# Side-chain swaps in a nanobody against ribosomal protein bS20

The target was bS20, a protein of the small ribosomal subunit of *Anaplasma marginale*. The binder was a 122-residue nanobody, numbered sequentially along its chain. All structures and binding effects described here were computed, and none were measured.

Target sequence: MPNHSSAKKMVRVIKERTFSNRVRKSRVRNSVKKFLAVLESKGHLEDAVTAFRAAESNIHKCVNKGVMHRNTAARKVKSLAAKLKAFDLSLQGTST

Starting nanobody: QVQLAESGGGLVQAGGSLRLSCAASGRTKNIVSMGWFRQAPGKERDFVAGIILYVGLPYYADSVKGRFTITRDNYKNTLYLQMDSLKPEDTAVYYCKGRLRASRGRPAEFVWGQGTLVTVSS

Folding the sequences together gives this model.
Amino acid sequence: MPNHSSAKKMVRVIKERTFSNRVRKSRVRNSVKKFLAVLESKGHLEDAVTAFRAAESNIHKCVNKGVMHRNTAARKVKSLAAKLKAFDLSLQGTST
Amino acid sequence: QVQLAESGGGLVQAGGSLRLSCAASGRTKNIVSMGWFRQAPGKERDFVAGIILYVGLPYYADSVKGRFTITRDNYKNTLYLQMDSLKPEDTAVYYCKGRLRASRGRPAEFVWGQGTLVTVSS
């Protein structure tokens, strides 16, 4: 069993890591939400690309910090990329 | 201004391969995505393959997946379409299309090449 001083330090370290991981997960959610909003509003492809890269970057940071498994991140990025491809295709006027 | 010029079309037997090129010139930094379309006689121009340049993200029509590969040479400002396992159904005039950076508050603009004929004989 750790002594009292060591146990207090461990609790503080766990709190700091938990908060940081929560912030990283929130950045992923918010950047994904922004990306989807650009697609829904039929914004410019340039804006969608910028938002996609921000979401991808946040996802990679989660992997680098052990917050998200690399396979989960790959699936999430693949899903966002598929939405970006469909968006670009719709703007290239396959119906017109 | 942006200009697109296709080349590499020709006659090939079924099962064969061709590589199409699309050379971009002018204000090529204005191009945000590019693609290949094709028009068979009596039909509308159909999507074949596209690529989102800033992320290097290719995508394909279902009818060509696994047979066609789109790539870009940024140094030469040239888009390629490698066409393998060609079928008579792939016979068409192939067009290169560029999607240009939009000005704020304006719709997207596009540019087309003049086309290159691909004929696949059985």

The site lay mainly on two helical stretches of the target, L45 to R53 and A81 to T94, and combined hydrophobic side chains with charged and polar ones such as E46, R53, K85, D88 and Q92. Each candidate was made from, and compared with, the best design so far, called the working design.

## The L45–R53 helix and its neighbours

For V32M, in CDR1, the model expected binding to rise. Valine had packed against the target's L45 and E46, and methionine also reached V49. Its longer nonpolar chain probably covered this patch better. The swap entered the working design.

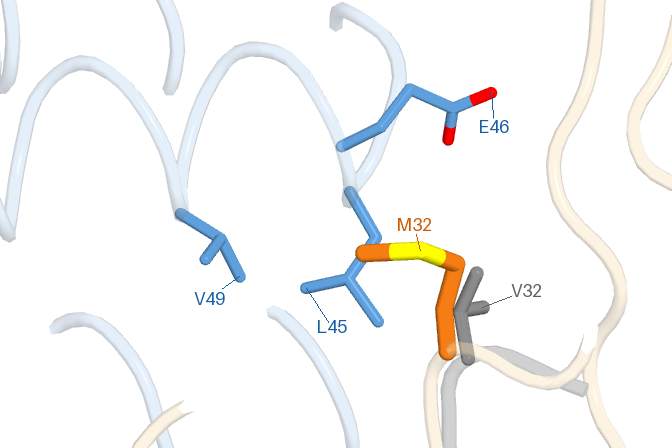
V32M beside the target's L45, E46 and V49, with the old side chain gray, the new one orange and target residues blue. Dashes in these pictures mark polar contacts in a single prediction; some don't hold up in repeat predictions, and the text doesn't count them.

After Y54R, in CDR2, the binder was predicted to bind about as before. A backbone hydrogen bond to the target's R53 gave way to packing on V49, with the new positive charge close to R53. Gains and costs may have cancelled, and the swap was not kept.

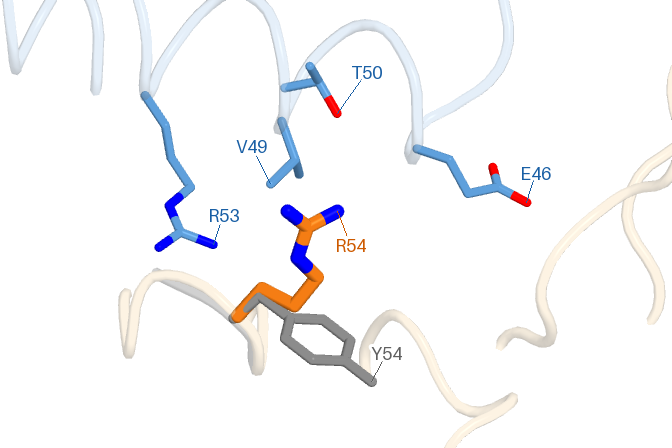
Y54R with the target's V49, T50 and R53.

M32S produced weaker predicted binding. Serine only grazed the target's L45 and E46 and missed V49, suggesting that a small polar group could not replace methionine's packing. M32 stayed.

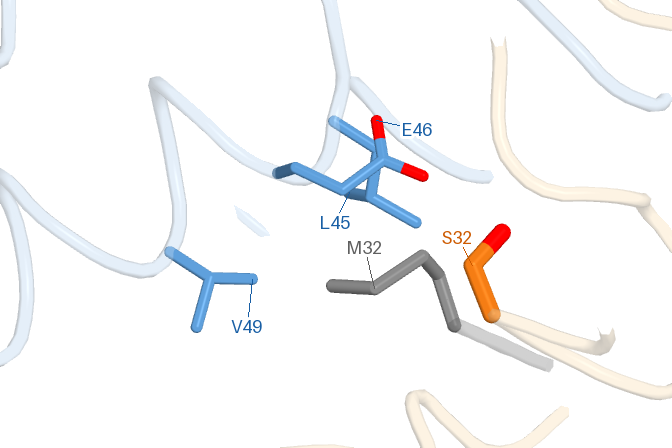
M32S with the target's L45, E46 and V49.

With R99L, in CDR3, the modelled association was favored over the working design. Arginine had packed on the target's L45 and L91 and formed a salt bridge with D88. Leucine gave up the bridge, kept the packing and added Q92. A nonpolar residue apparently suited the space by these leucines better than a charged one, and it was carried forward.

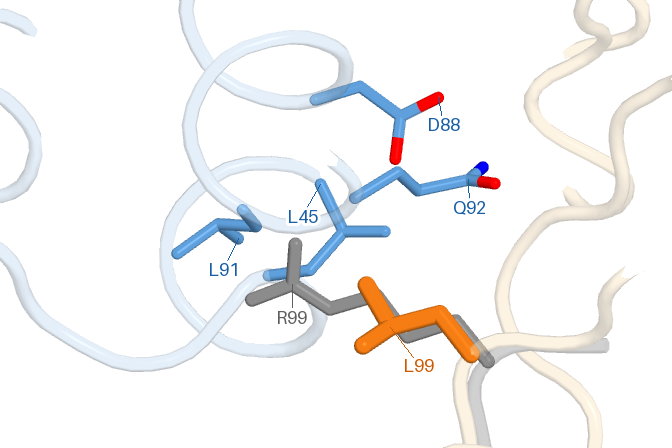
R99L with the target's L45, D88, L91 and Q92.

## CDR1 and CDR2 across the two helices

For V55P/Y59D, the model expected binding to fall sharply. Proline kept valine's contact with the target's F52 but lost R53. Y59 had packed on the target's K85, D88 and L89 and hydrogen-bonded to D88 and the L89 backbone, whereas aspartate retained only K85. The larger loss of contacts lay at position 59, but the effects could not be separated. Both swaps were dropped.

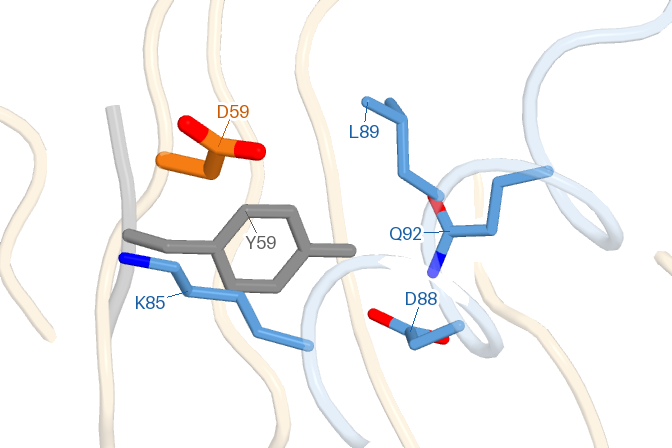
Y59D with the target's K85, D88, L89 and Q92.

After M32S, now alongside L99, the binder was predicted to bind more loosely. Serine again made little contact with the target's L45 and E46. Methionine had not been packing on V49 here, so its advantage apparently extended beyond that contact. It was retained.

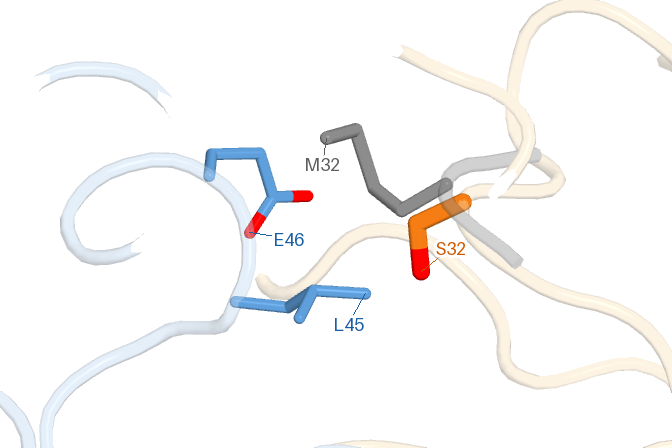
M32S with the target's L45 and E46.

Y59R produced much weaker predicted binding and was rejected. Like aspartate, arginine packed only on the target's K85, losing tyrosine's contacts with D88 and L89. That both charges gave the same pattern suggested a need for the ring and its hydroxyl.

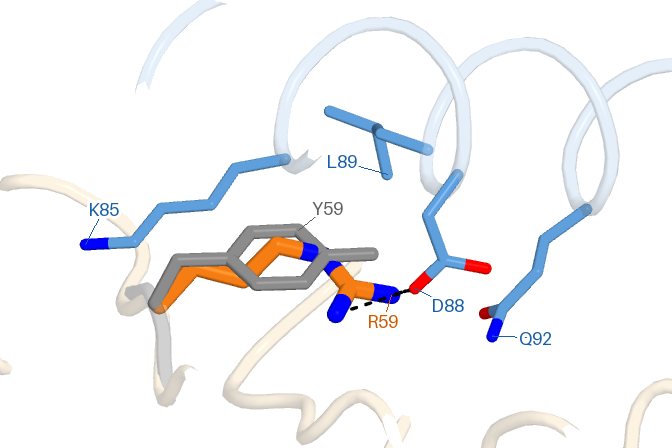
Y59R with the target's K85, D88, L89 and Q92.

## The H44 edge, CDR2 and the target's tail

With A102V/E109R, the modelled association was on par with the working design. Valine packed on the target's H44 as alanine had, and neither residue at 109 touched the target steadily. A new salt bridge from the binder's R104 to the target's D47 brought no evident benefit. The pair was set aside.

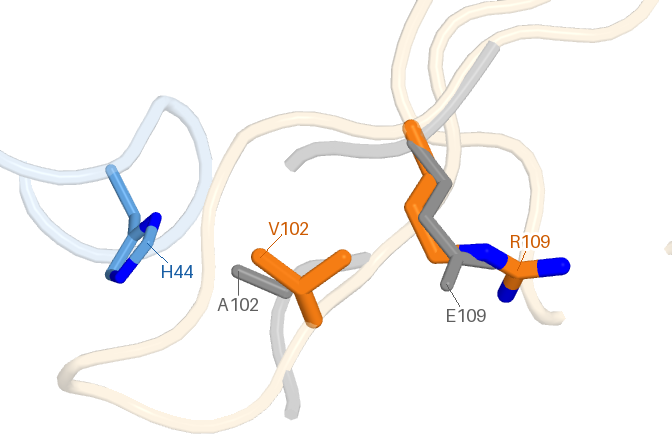
A102V/E109R with the target's H44.

For Y54R/P58T, the model expected binding to rise. Tyrosine had only brushed the target's V49 and R53, while arginine packed on V49 and hydrogen-bonded to T50, despite the like charge of R53. T58 made a backbone hydrogen bond to the target's K85, which proline had scarcely reached. Y54R had been neutral earlier, hinting at a role for T58, but P58T was never tested alone. Both were carried forward.

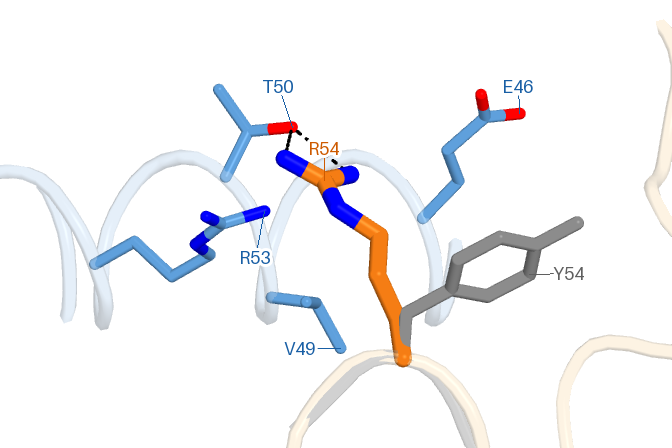
Y54R with the target's V49, T50 and R53.

After F110S, the binder was expected to bind much as before. Phenylalanine's packing on the target's L91, Q92 and S95 was reduced to faint contact with S95 and T96. A new hydrogen bond from the binder's K97 to the target's S95 may have compensated. F110 stayed.

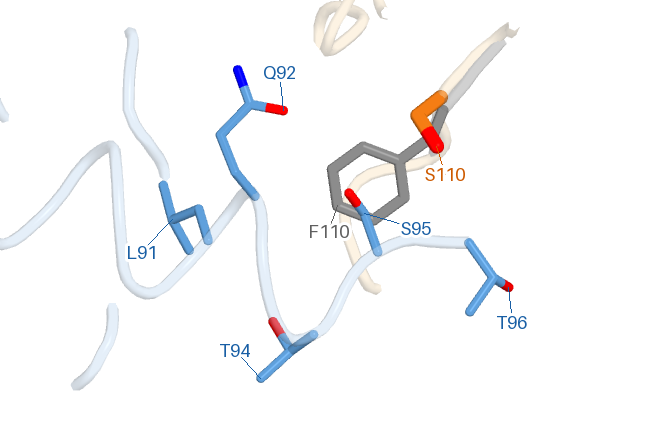
F110S with the target's L91, Q92, S95 and T96.

R54D left predicted binding about the same and was not adopted. Aspartate kept the packing on the target's V49, lost the bond to T50, and gained a salt bridge and a backbone hydrogen bond with R53. Charge seemed to matter little at this position.

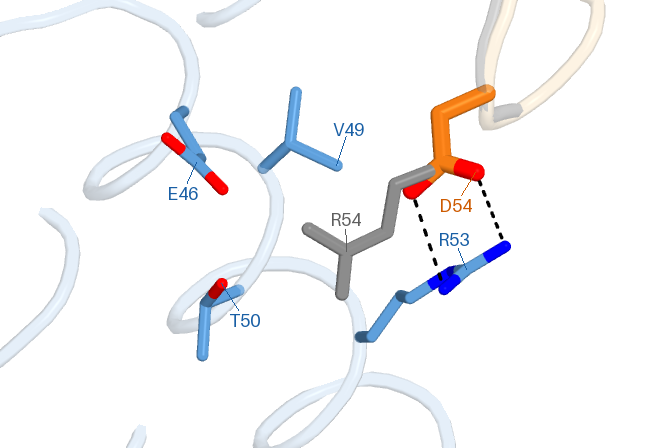
R54D with the target's V49, T50 and R53.

With A102Y, the modelled association matched that of the working design. Tyrosine still packed on the target's H44 and added hydrogen bonds to H44 and the L45 backbone, but the binder's L99 lost its packing on L45. The trade may have been even, and A102 remained.

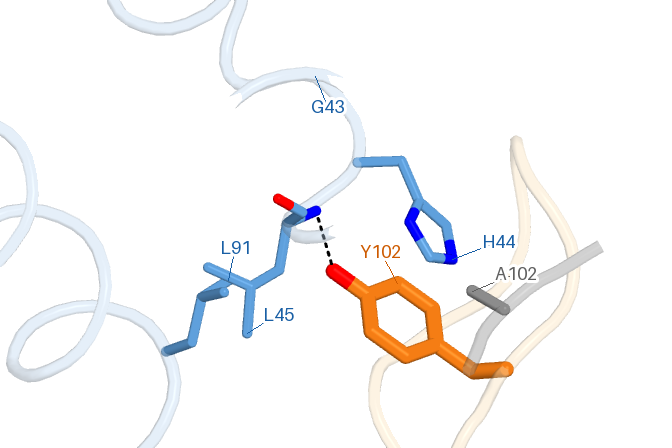
A102Y with the target's H44, L45 and L91.

For S103V, the model expected binding to hold. Serine's backbone hydrogen bond to the target's H44 disappeared and valine made no lasting contact, so that bond appeared dispensable. The swap was not kept.

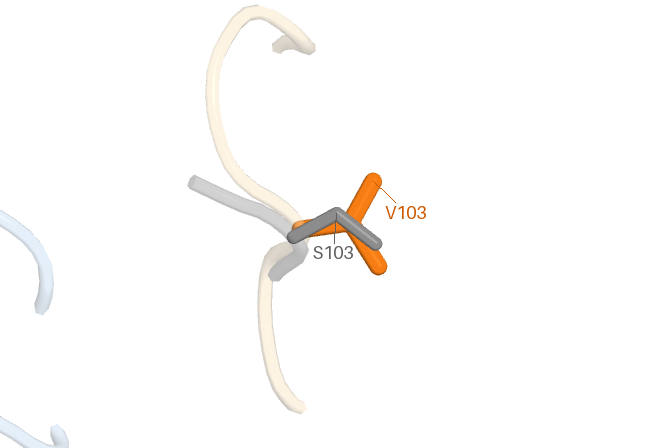
S103V, with no target residue close enough to be drawn.

## Around D88 and the flanking loops

After G35K/R104Q, the binder was predicted to bind about as before. Glycine had hardly touched the target's Q92, whereas lysine packed on D88 and L89 and engaged D88 through a salt bridge and a hydrogen bond to its backbone. Q104 lost arginine's slight contact with the target's H44. The binder's K97 also let go of the target's Q92, perhaps offsetting the gains. Neither swap was adopted.

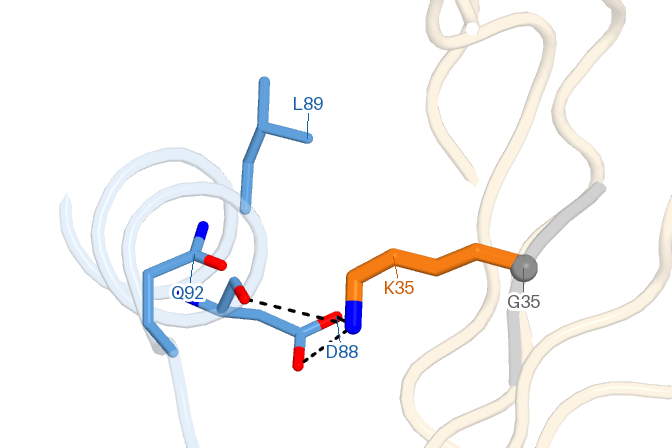
G35K with the target's D88, L89 and Q92.

R54G/S103T produced essentially unaltered predicted binding and was set aside. Glycine lost the contacts with the target's V49 and T50, leaving a backbone hydrogen bond to R53, and T103 lost the bond to H44. Neither original side chain appeared essential.

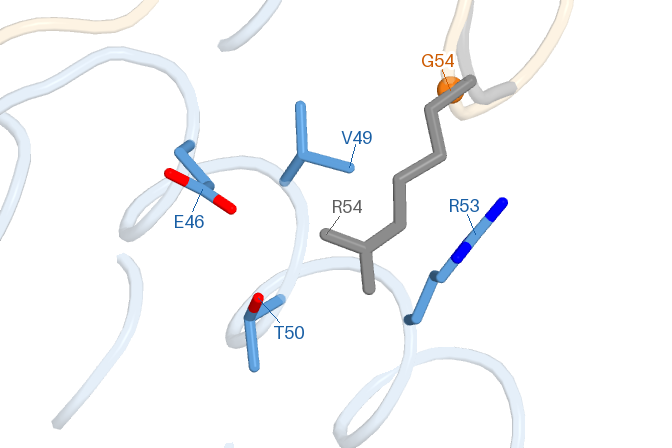
R54G with the target's V49, T50 and R53.

With G35D/F110Y, the modelled association was strongly disfavored relative to the working design. D35 hydrogen-bonded to the target's Q92 but placed a negative charge beside D88, and the binder's Y59 lost its bond to the target's L89 backbone. Y110 kept the packing on the target's L91 and Q92 and hydrogen-bonded to their backbone. Repulsion from D88 was a plausible cause, since lysine had been tolerated at 35, but neither swap was isolated. Both were dropped.

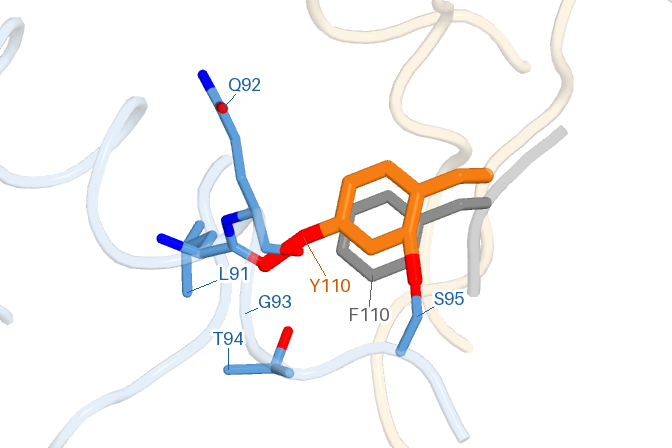
F110Y with the target's L91, Q92 and S95.

For I52L, the model expected binding to fall. Leucine added the target's L45 and K85 to isoleucine's contacts with L84 and D88, while the binder's R54 lost V49 and T50. Because R54 seemed dispensable, these changes did not readily explain the result. Isoleucine's branching may have fitted better, and it was retained.

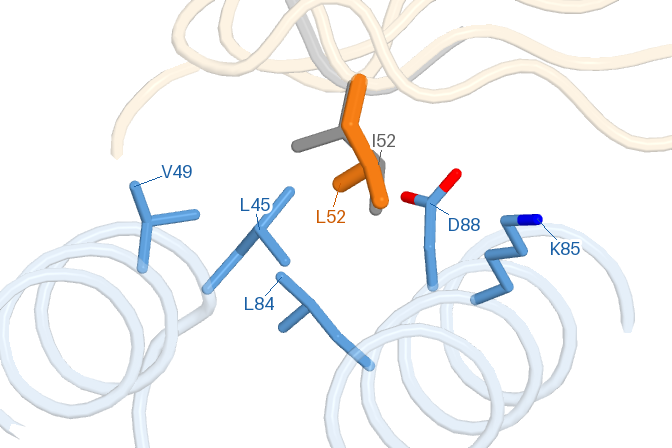
I52L with the target's L45, L84, K85 and D88.

After S33Q, the binder was predicted to bind far more loosely. Serine had hydrogen-bonded to the target's D88 and Q92. Glutamine packed on L45 and D88 and kept only the D88 bond. The binder's Y59 and K97 also lost contacts with the target's L89 backbone and Q92, respectively, suggesting that the longer chain crowded this polar network. S33 stayed.

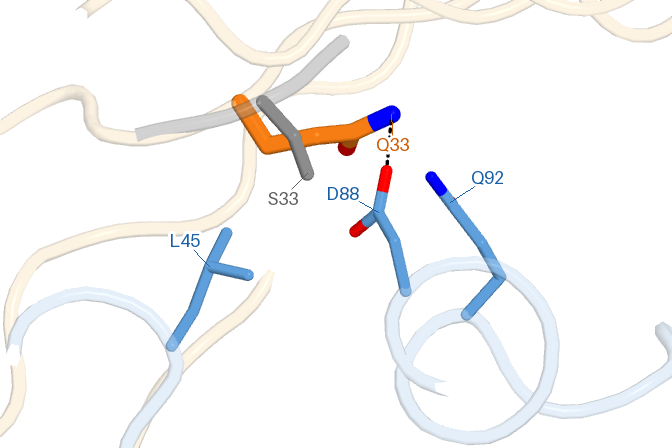
S33Q with the target's L45, D88 and Q92.

R106K left predicted binding about the same and was not kept. A backbone hydrogen bond to the target's H44 dwindled to a glancing contact, again suggesting that this edge contributed little.

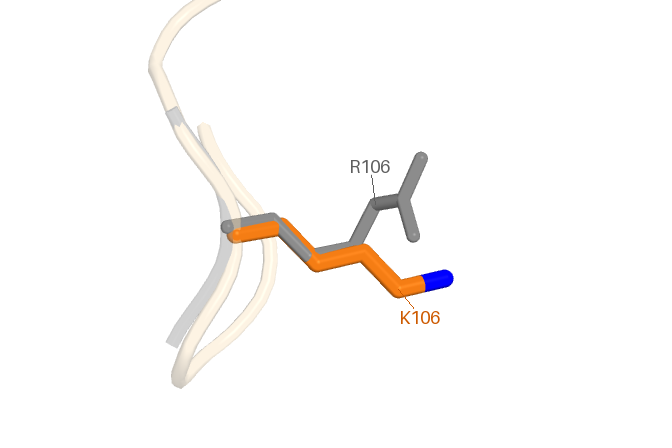
R106K, with no target residue close enough to be drawn.

## The interface as a whole

The best design carried V32M/Y54R/P58T/R99L. Its interface was modelled with confidence, and its predicted binding was far stronger than that of the starting nanobody.

Final nanobody: QVQLAESGGGLVQAGGSLRLSCAASGRTKNIMSMGWFRQAPGKERDFVAGIILRVGLTYYADSVKGRFTITRDNYKNTLYLQMDSLKPEDTAVYYCKGLLRASRGRPAEFVWGQGTLVTVSS

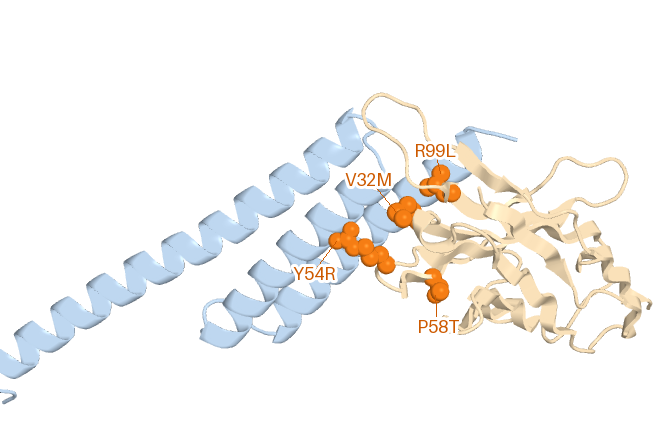
The final complex, with the target pale blue, the binder pale orange and side chains that differ from the start as orange spheres.

The predictions favored nonpolar side chains near the target's L45, with methionine at binder position 32 and leucine at 99, which also reached the target's L91. Along the target's K85 to Q92, they favored a small hydrogen-bonding serine at binder position 33, isoleucine at 52, and tyrosine at 59 for both packing and hydrogen bonds. The binder's R54 and T58 were favored as a pair, although 54 tolerated very different residues, as did 102, 103 and 110.

The predictions argued against serine at binder position 32, bulk at 33, leucine at 52, a charged replacement for Y59 and, less certainly, an acid at 35 beside the target's D88. Extra salt bridges and added contacts at the target's H44 did not by themselves improve predicted binding.